User: The target is a CarD family transcriptional regulator from Micrococcales, possibly just one domain of it: MQQSHVVGHTLVYPHHGAVTITAIDVKKIGGVERTWLTLQPLLNELSIQIPADQLSEIGVRELIDRDGIESLIQILQEEFTEEPGNWSRRFKANGEKLASGSVHRVGEVVRDLWRRSQGAKLSTGEKAMYQRASGILVTEFALARGISETEAYEEVERILAGEKITV

The starting binder is a nanobody, numbered sequentially along its chain: QVQLVETGGGLVQAGGSLRLSCAASGNISSNNDIGWFRQAPGKQRELVAAISGRGVLMYADSVKGRFTISRDNTKGSVYLQMNSLKPEDTAVYYCAAFIWLFREPNVDYWGRGTQVTVSS

The predicted pose of the binder on its target:
């Protein structure tokens, strides 16, 4: 199911944030004709070229709407139930959530690691995972809210701490 | 042990072309991008082009349209075809295997580098 693959449309690319489609071309590479999108990240001087049929597998998404923001806030504020036992199991589960391509699941990783960090030091791997997850979340939150990433980061932390936020 | 070996550097006149090759040996994770960074004298090392395991291509804006990255899956080699070279492309070019951490490359393995010099 394709949503508006037209030049000028904005999508969210994992780890690169908001990207705009700047070109759509049919290319024959290795004898196979495929539709290729050229994506320009909003804040980077980088050009991304991706086959249109790989968007879903890579986790490229439409920007969340107002209902999506409200759902994300609810996820960030859900009561944290600490998983007992092995940090290795928790780390693997969080990695799978990040690989899912769901901002919903990214929010769960951010929530769980942030709350753990309030009571204990995160491992080096958990810190890196938190930075990665929060970056993805903050980028999408900033775009959906129409605010800077700095403002979005601060707002997400207030949400995690239990503050009421009007969407 | 992972090794990345670059070849194809050299001296070329402005407007000319070079093709860099990166041969990889050892176990490189399928999650790594493989690409080219460059460092000009007095400047920071910067990403030039990369190709992911899924075939996604990335180019710095300064080289878009002039450079083409590709991979030979049978040999496991990654190539950088550099056309329409300019003096500002002069740098040491490094092959690298890396991942993305929130818009920033995090390099796991570096090659030793190959000099590219573009004369005016």
């Amino acid at each position: 199911m394709q949503q508006s693959h037209v030049v000028g449309h904005t999508l969210v690319y994992p780890h690169h944030g908001a990207v705009t489609i700047t070109a759509i071309d049919v290319k024959k590479i290795g004898g196979v004709e495929r539709t290729w999108l050229t994506l320009q990240p909003l804040l980077n001087e980088l050009s991304i070229q991706i086959p249109a049929d790989q968007l879903s597998e890579i986790g490229v998404r439409e920007l969340i709407d107002r209902d999506g923001i409200e759902s994300l806030i609810q996820i960030l504020q859900e009561e944290f139930t600490e998983e007992p036992g092995n940090w290795s199991r928790r780390f693997k589960a969080n990695g799978e959530k990040l690989a899912s391509g769901s901002v919903h699941r990214v929010g769960e990783v951010v929530r769980d690691l942030w709350r753990r960090s309030q009571g204990a030091k995160l491992s080096t791997g958990e810190k890196a995972m938190y930075q990665r997850a929060s970056g993805i979340l903050v980028t999408e939150f900033a775009l959906a809210r129409g605010i800077s990433e700095t403002e979005a980061y601060e707002e997400v932390e207030r949400i995690l701490a239990g503050e009421k936020i009007t969407v | 042990q992972v090794q990345l070996v670059e070849t194809g550097g050299g001296l070329v006149q402005a407007g000319g072309s070079l093709r860099l090759s990166c041969a990889a040996s050892g176990n490189i994770s399928s999650n790594n991008d493989i690409g080219w960074f460059r460092q000009a004298p007095g400047k920071q090392r910067e990403l030039v082009a990369a190709i992911s395991g899924r075939g996604v291509l990335m180019y710095a804006d300064s080289v878009k349209g002039r450079f083409t990255i590709s991979r030979d899956n049978t040999k496991g080699s990654v190539y950088l075809q550099m056309n329409s070279l300019k003096p500002e492309d002069t740098a040491v070019y490094y092959c690298a295997a890396f991942i993305w951490l929130f818009r920033e490359p995090n390099v796991d393995y570096w090659g030793r580098g190959t000099q590219v010099t573009v004369s005016s």

Where do they meet?

Reply: The binder's CDR2 lies along a target strand, with L57 and Y59 forming backbone hydrogen bonds to target Q49 and S47. Nearby, binder R54 makes a salt bridge with target E57. In CDR3, W100 rests against target H15, H16 and L46, while R103 bonds to the backbone of target H15 and leans on L43. All structures and outcomes here are computed, with effects on binding inferred from modelled complexes rather than measured.

User: What does R103L do in the first trial?

Reply: Predicted affinity increases. Leucine keeps the backbone bond to target H15 and the contact with L43, and also reaches H16, R132 and I136. Binder E104 now meets target R132 too. A hydrophobic side chain probably suits this partly nonpolar spot better than a positive charge close to another arginine. This design becomes the baseline.

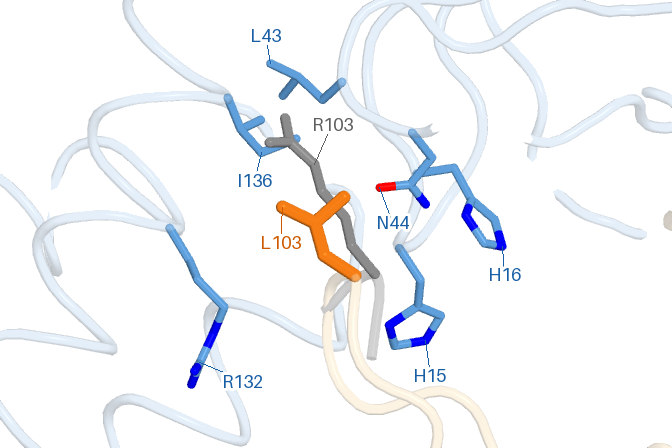
R103L near target H15, H16, L43, R132 and I136, with the old binder laid onto the new pose, the old side chain gray, the new one orange and target residues blue. Here and below, any dashes link polar atoms that lie close in one sampled model; some don't hold up in repeat predictions, and the text doesn't count them.

User: What about G55L/Y59T/F102I?

Reply: Computed binding drops sharply, and the baseline stays. Binder G55 only grazed target W36 and Q49, but Y59 paired with the target strand, and F102 bonded to target H15 and lay against L98 and R132. The model cannot place the variant reliably, so the damage can't be traced to one mutation.

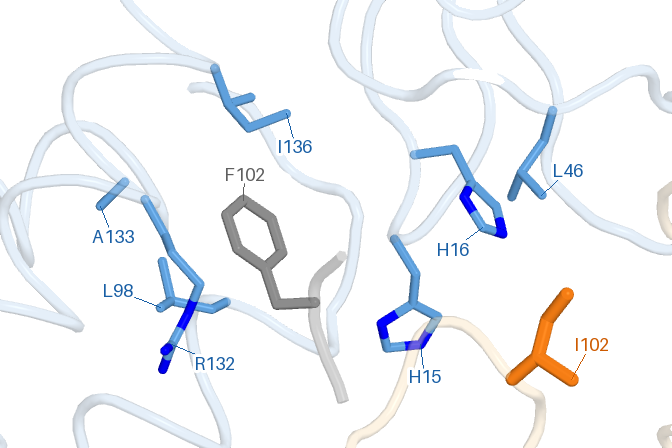
F102I near target H15, L98, R132 and I136, with the variant laid onto the earlier design's pose.

User: And R54G/L101Y?

Reply: Predicted affinity is about the same, so neither is kept. Glycine at binder 54 gives up the salt bridge to target E57 and the packing on I58, leaving a hydrogen bond from its backbone to Q54. Binder Y101 only brushes target H15 and R132. The salt bridge seems dispensable, unless the tyrosine offsets its loss.

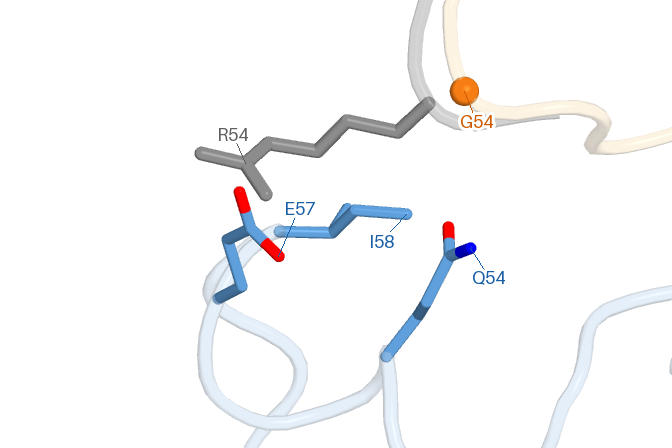
R54G beside target Q54, E57 and I58.

User: How does L57G/Y59V/F102L fare?

Reply: It is far less likely to bind, by the model, and is dropped. No trustworthy pose emerges. Binder L57 and Y59 both paired with the target strand, and a flexible glycine might loosen that pairing. However, F102, which covered target L98 and R132, changes too, so the cause is uncertain.

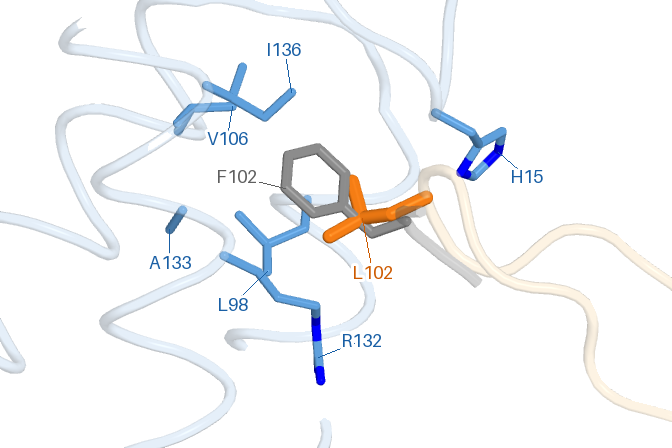
F102L near target H15, L98, R132 and I136, with the variant laid onto the earlier design's pose.

User: What happens with L57I/W100Q/L101Q?

Reply: The set is predicted to diminish binding greatly, leaving the baseline in place. Binder I57 retains the backbone bond to target Q49, but neither glutamine finds a lasting contact. The packing of W100 on target H15, H16 and L46 disappears, as do the bonds from binder F102 and L103 to H15. The broad tryptophan ring may brace the whole loop, though it isn't changed alone.

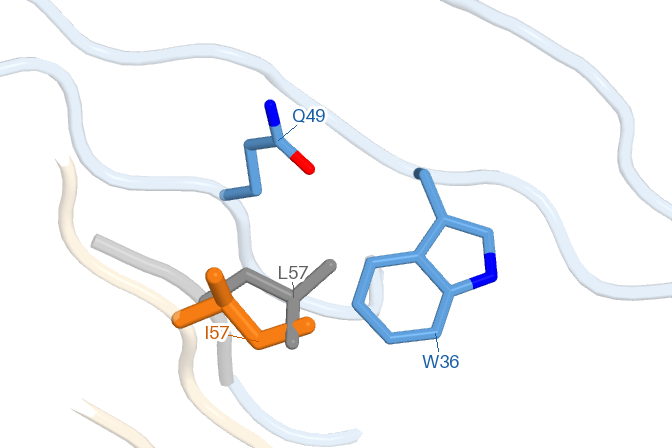
L57I beside target W36 and Q49.

User: What comes of L57V/L101I?

Reply: Computed binding goes down, so the pair is set aside. Binder V57 keeps the backbone bond to target Q49 and adds packing against it, while I101 grazes target H15 just as leucine did. These contacts don't explain the decline.

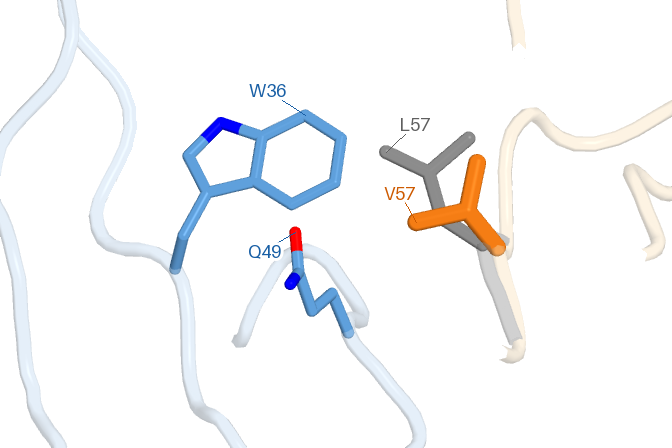
L57V beside target W36 and Q49.

User: And W100N/F102S?

Reply: Predicted affinity decreases, and the baseline holds. Binder N100 has no stable partner, and S102 merely skims target H15, where phenylalanine reached L98 and R132. Binder L103 also loses its hold on target H15, H16 and L43, although L57 gains contact with Q49. Again, replacing W100 with a polar residue coincides with its neighbors letting go, but the serine may share the blame.

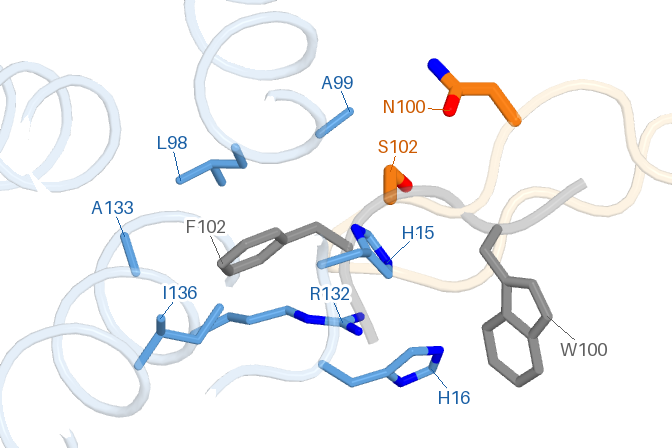
F102S and W100N near target H15, H16, L98, R132 and I136.

User: What does R54N/L57F/Y59M do?

Reply: Computed binding is essentially unchanged, and the trial isn't carried forward. Binder N54 touches target I58 but lacks the salt bridge to E57. Binder F57 and M59 preserve the backbone bonds to target Q49 and S47, with the packing on Q49 passing from position 59 to 57. Strand pairing uses main-chain atoms, which may be why these side chains are tolerated.

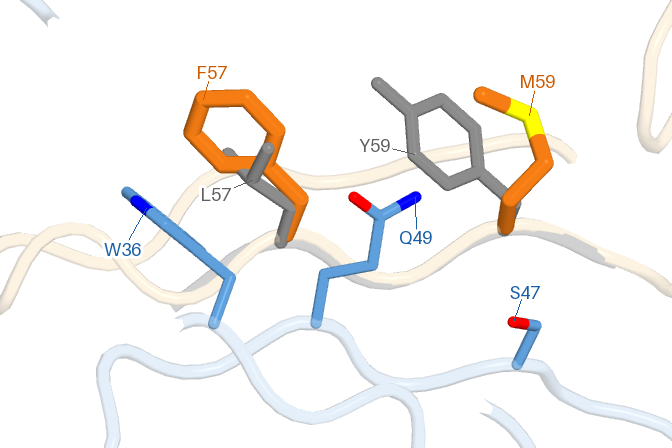
L57F and Y59M beside target W36, S47 and Q49.

User: How about I99T/F102T?

Reply: This pair is predicted to boost binding, and both mutations join the baseline. Binder position 99 has no persistent target contact before or after. At 102, threonine still packs on target L98 and R132, adds I136, and trades a backbone hydrogen bond to H15 for one to R132. A compact side chain with both a methyl and a hydroxyl may nestle better against these helices, though T99 could help by shaping the loop.

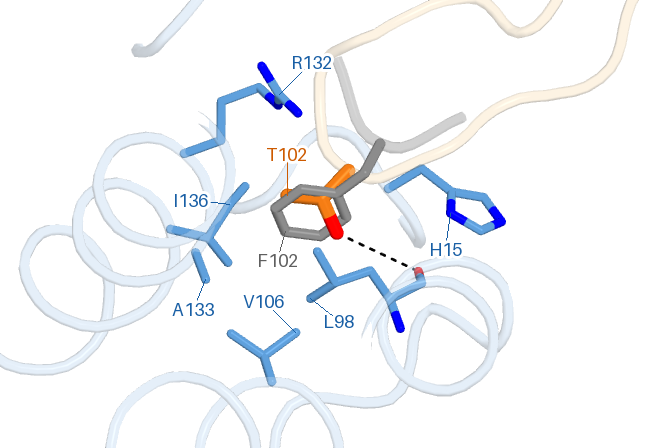
F102T near target H15, L98, R132 and I136.

User: What is the effect of N32D/D33E/L101T?

Reply: The design is more likely to bind, by the model, and becomes the baseline. Binder T101 settles against target A99, whereas leucine only skimmed H15. Binder Y59 loses its packing on target Q49. CDR1 positions 32 and 33 make no regular target contact in either form. The new helix contact is a plausible reason for the gain, but an indirect effect of the acidic residues can't be excluded.

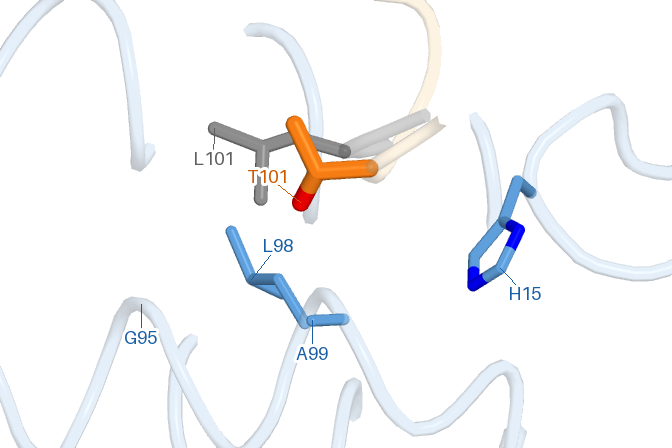
L101T near target H15, G95, L98 and A99.

User: What about Y59L/L103I?

Reply: Predicted affinity falls steeply, and neither mutation is kept. Binder L59 still bonds to the backbone of target S47. Binder I103 holds on to target H15, H16 and R132 but misses L43 and I136. Binder T102 also loses I136 and its bond to R132, and M58 leaves target Y13. Isoleucine branches closer to the backbone than leucine and may fit this pocket poorly, although Y59L could contribute.

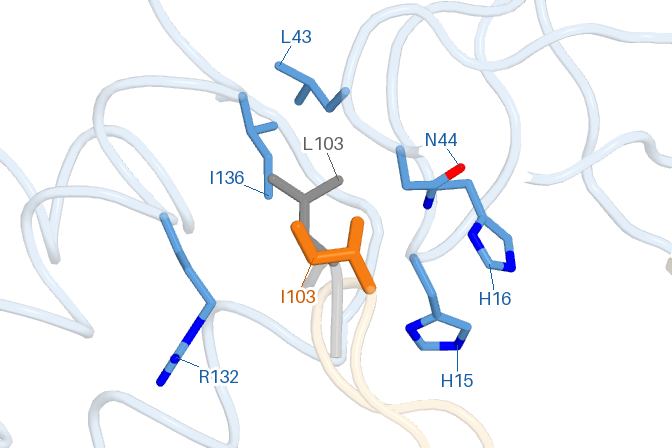
L103I near target H15, H16, L43, R132 and I136.

User: And L57F on its own?

Reply: The model finds it about as likely to bind, so the baseline keeps leucine. The ring adds packing on target W36, and the backbone bond to Q49 persists. An extra contact evidently need not raise predicted affinity.

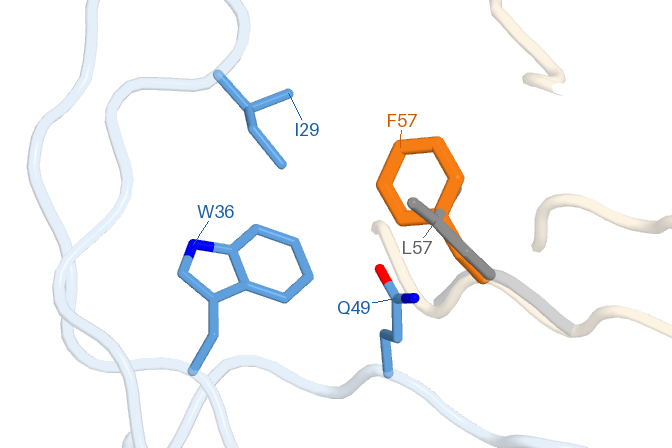
L57F beside target I29, W36 and Q49.

User: How does L57Y/Y59F/L103F turn out?

Reply: Computed binding declines, and the set is discarded. Binder Y57 and F59 maintain the strand pairing and touch target W36 and Q49, respectively. Binder F103 stays with target H15, H16 and L43 but loses R132 and I136. Binder T101 leaves target A99, T102 loses a hydrogen bond to the backbone of L98, and M58 parts from Y13. The larger ring at 103 may push CDR3 off the helices, though the trial doesn't isolate it.

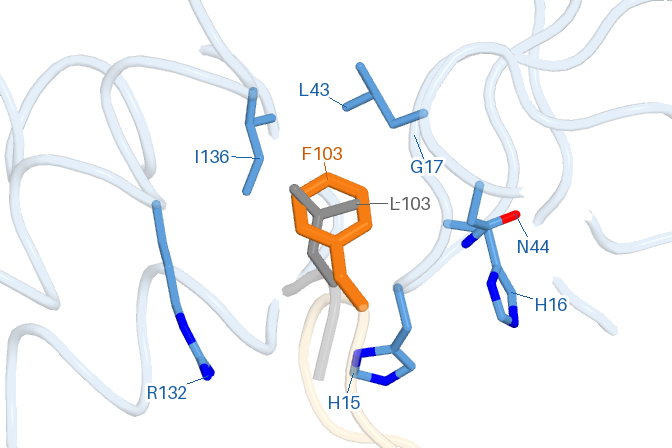
L103F near target H15, H16, L43, R132 and I136.

User: What does M58I change?

Reply: Predicted affinity holds roughly steady, and methionine stays. Isoleucine keeps target I48 and exchanges Y13 and H16 for L46. Binder Y59 regains target Q49, and binder D61 forms a hydrogen bond to Q40. The gains and losses appear to balance.

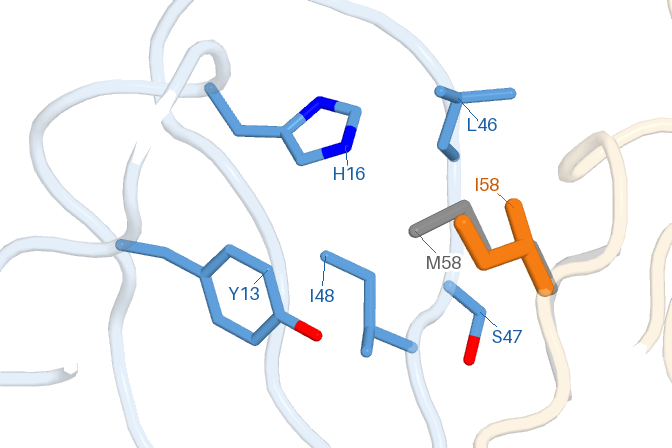
M58I among target Y13, H16, L46 and I48.

User: And V56L/Y59A/L103V?

Reply: These are predicted to diminish binding severely and are not adopted. In the baseline, binder V56 sits on target I50, Y59 pairs with S47, and L103 spans L43 to I136. Valine may be too short for that span, but with no dependable pose for the variant, this is only a guess.

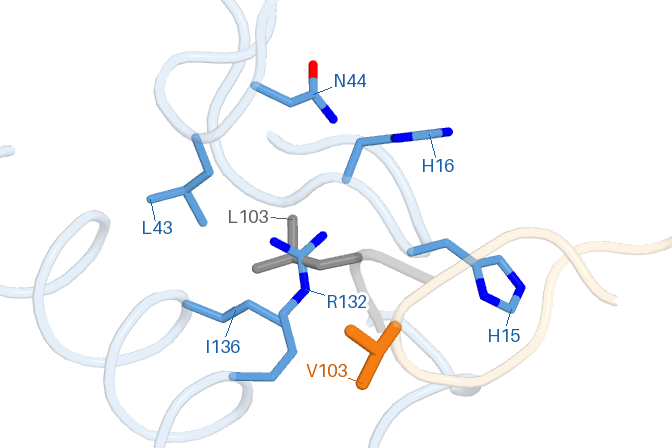
L103V near target H15, H16, L43, R132 and I136.

User: Which design is best overall?

Reply: The baseline from trial 10, carrying N32D/D33E/I99T/L101T/F102T/R103L. Its predicted affinity is far above that of the starting binder, and its interface is modelled with confidence.

Its sequence is: QVQLVETGGGLVQAGGSLRLSCAASGNISSNDEIGWFRQAPGKQRELVAAISGRGVLMYADSVKGRFTISRDNTKGSVYLQMNSLKPEDTAVYYCAAFTWTTLEPNVDYWGRGTQVTVSS

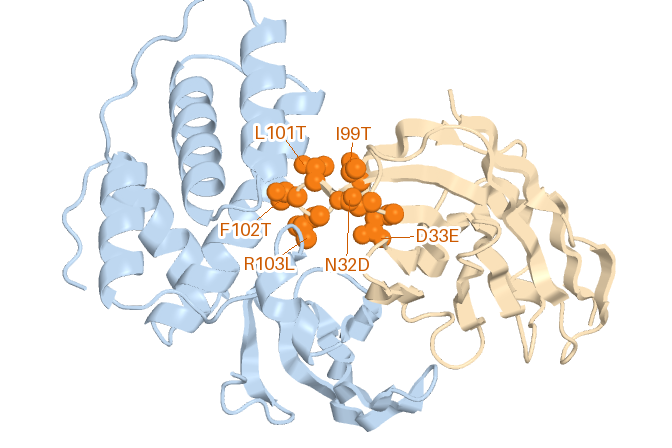
The whole final complex, with the target pale blue, the binder pale orange and side chains that differ from the start as orange spheres.

User: So what does this target want from a binder?

Reply: The predictions favor a grip in two places. One is backbone pairing from binder L57, Y59 and framework D61 to target Q49, S47 and E45, supported by hydrophobic side chains at binder 56 and 58 against target I50 and I48. Phenylalanine is tolerated at 57 and isoleucine at 58, while the salt bridge from binder R54 appears optional.

The other is CDR3. The model favors tryptophan at 100 against target H15, H16 and L46, and leucine at 103 reaching from L43 to I136. R103L is the only gain tied to a single mutation. Threonines at 101 and 102 suit the helical surface at target L98, A99, R132 and I136, though each arrives with other changes, and binder E104 forms a salt bridge with target R132.

The predictions argue against polar replacements for W100, against isoleucine, valine or phenylalanine at 103, and against small residues at 59, where threonine, valine and alanine all accompany the loss of a reliable pose. Each of these warnings comes from combined mutations, so it is less certain than the preference for leucine over arginine at 103.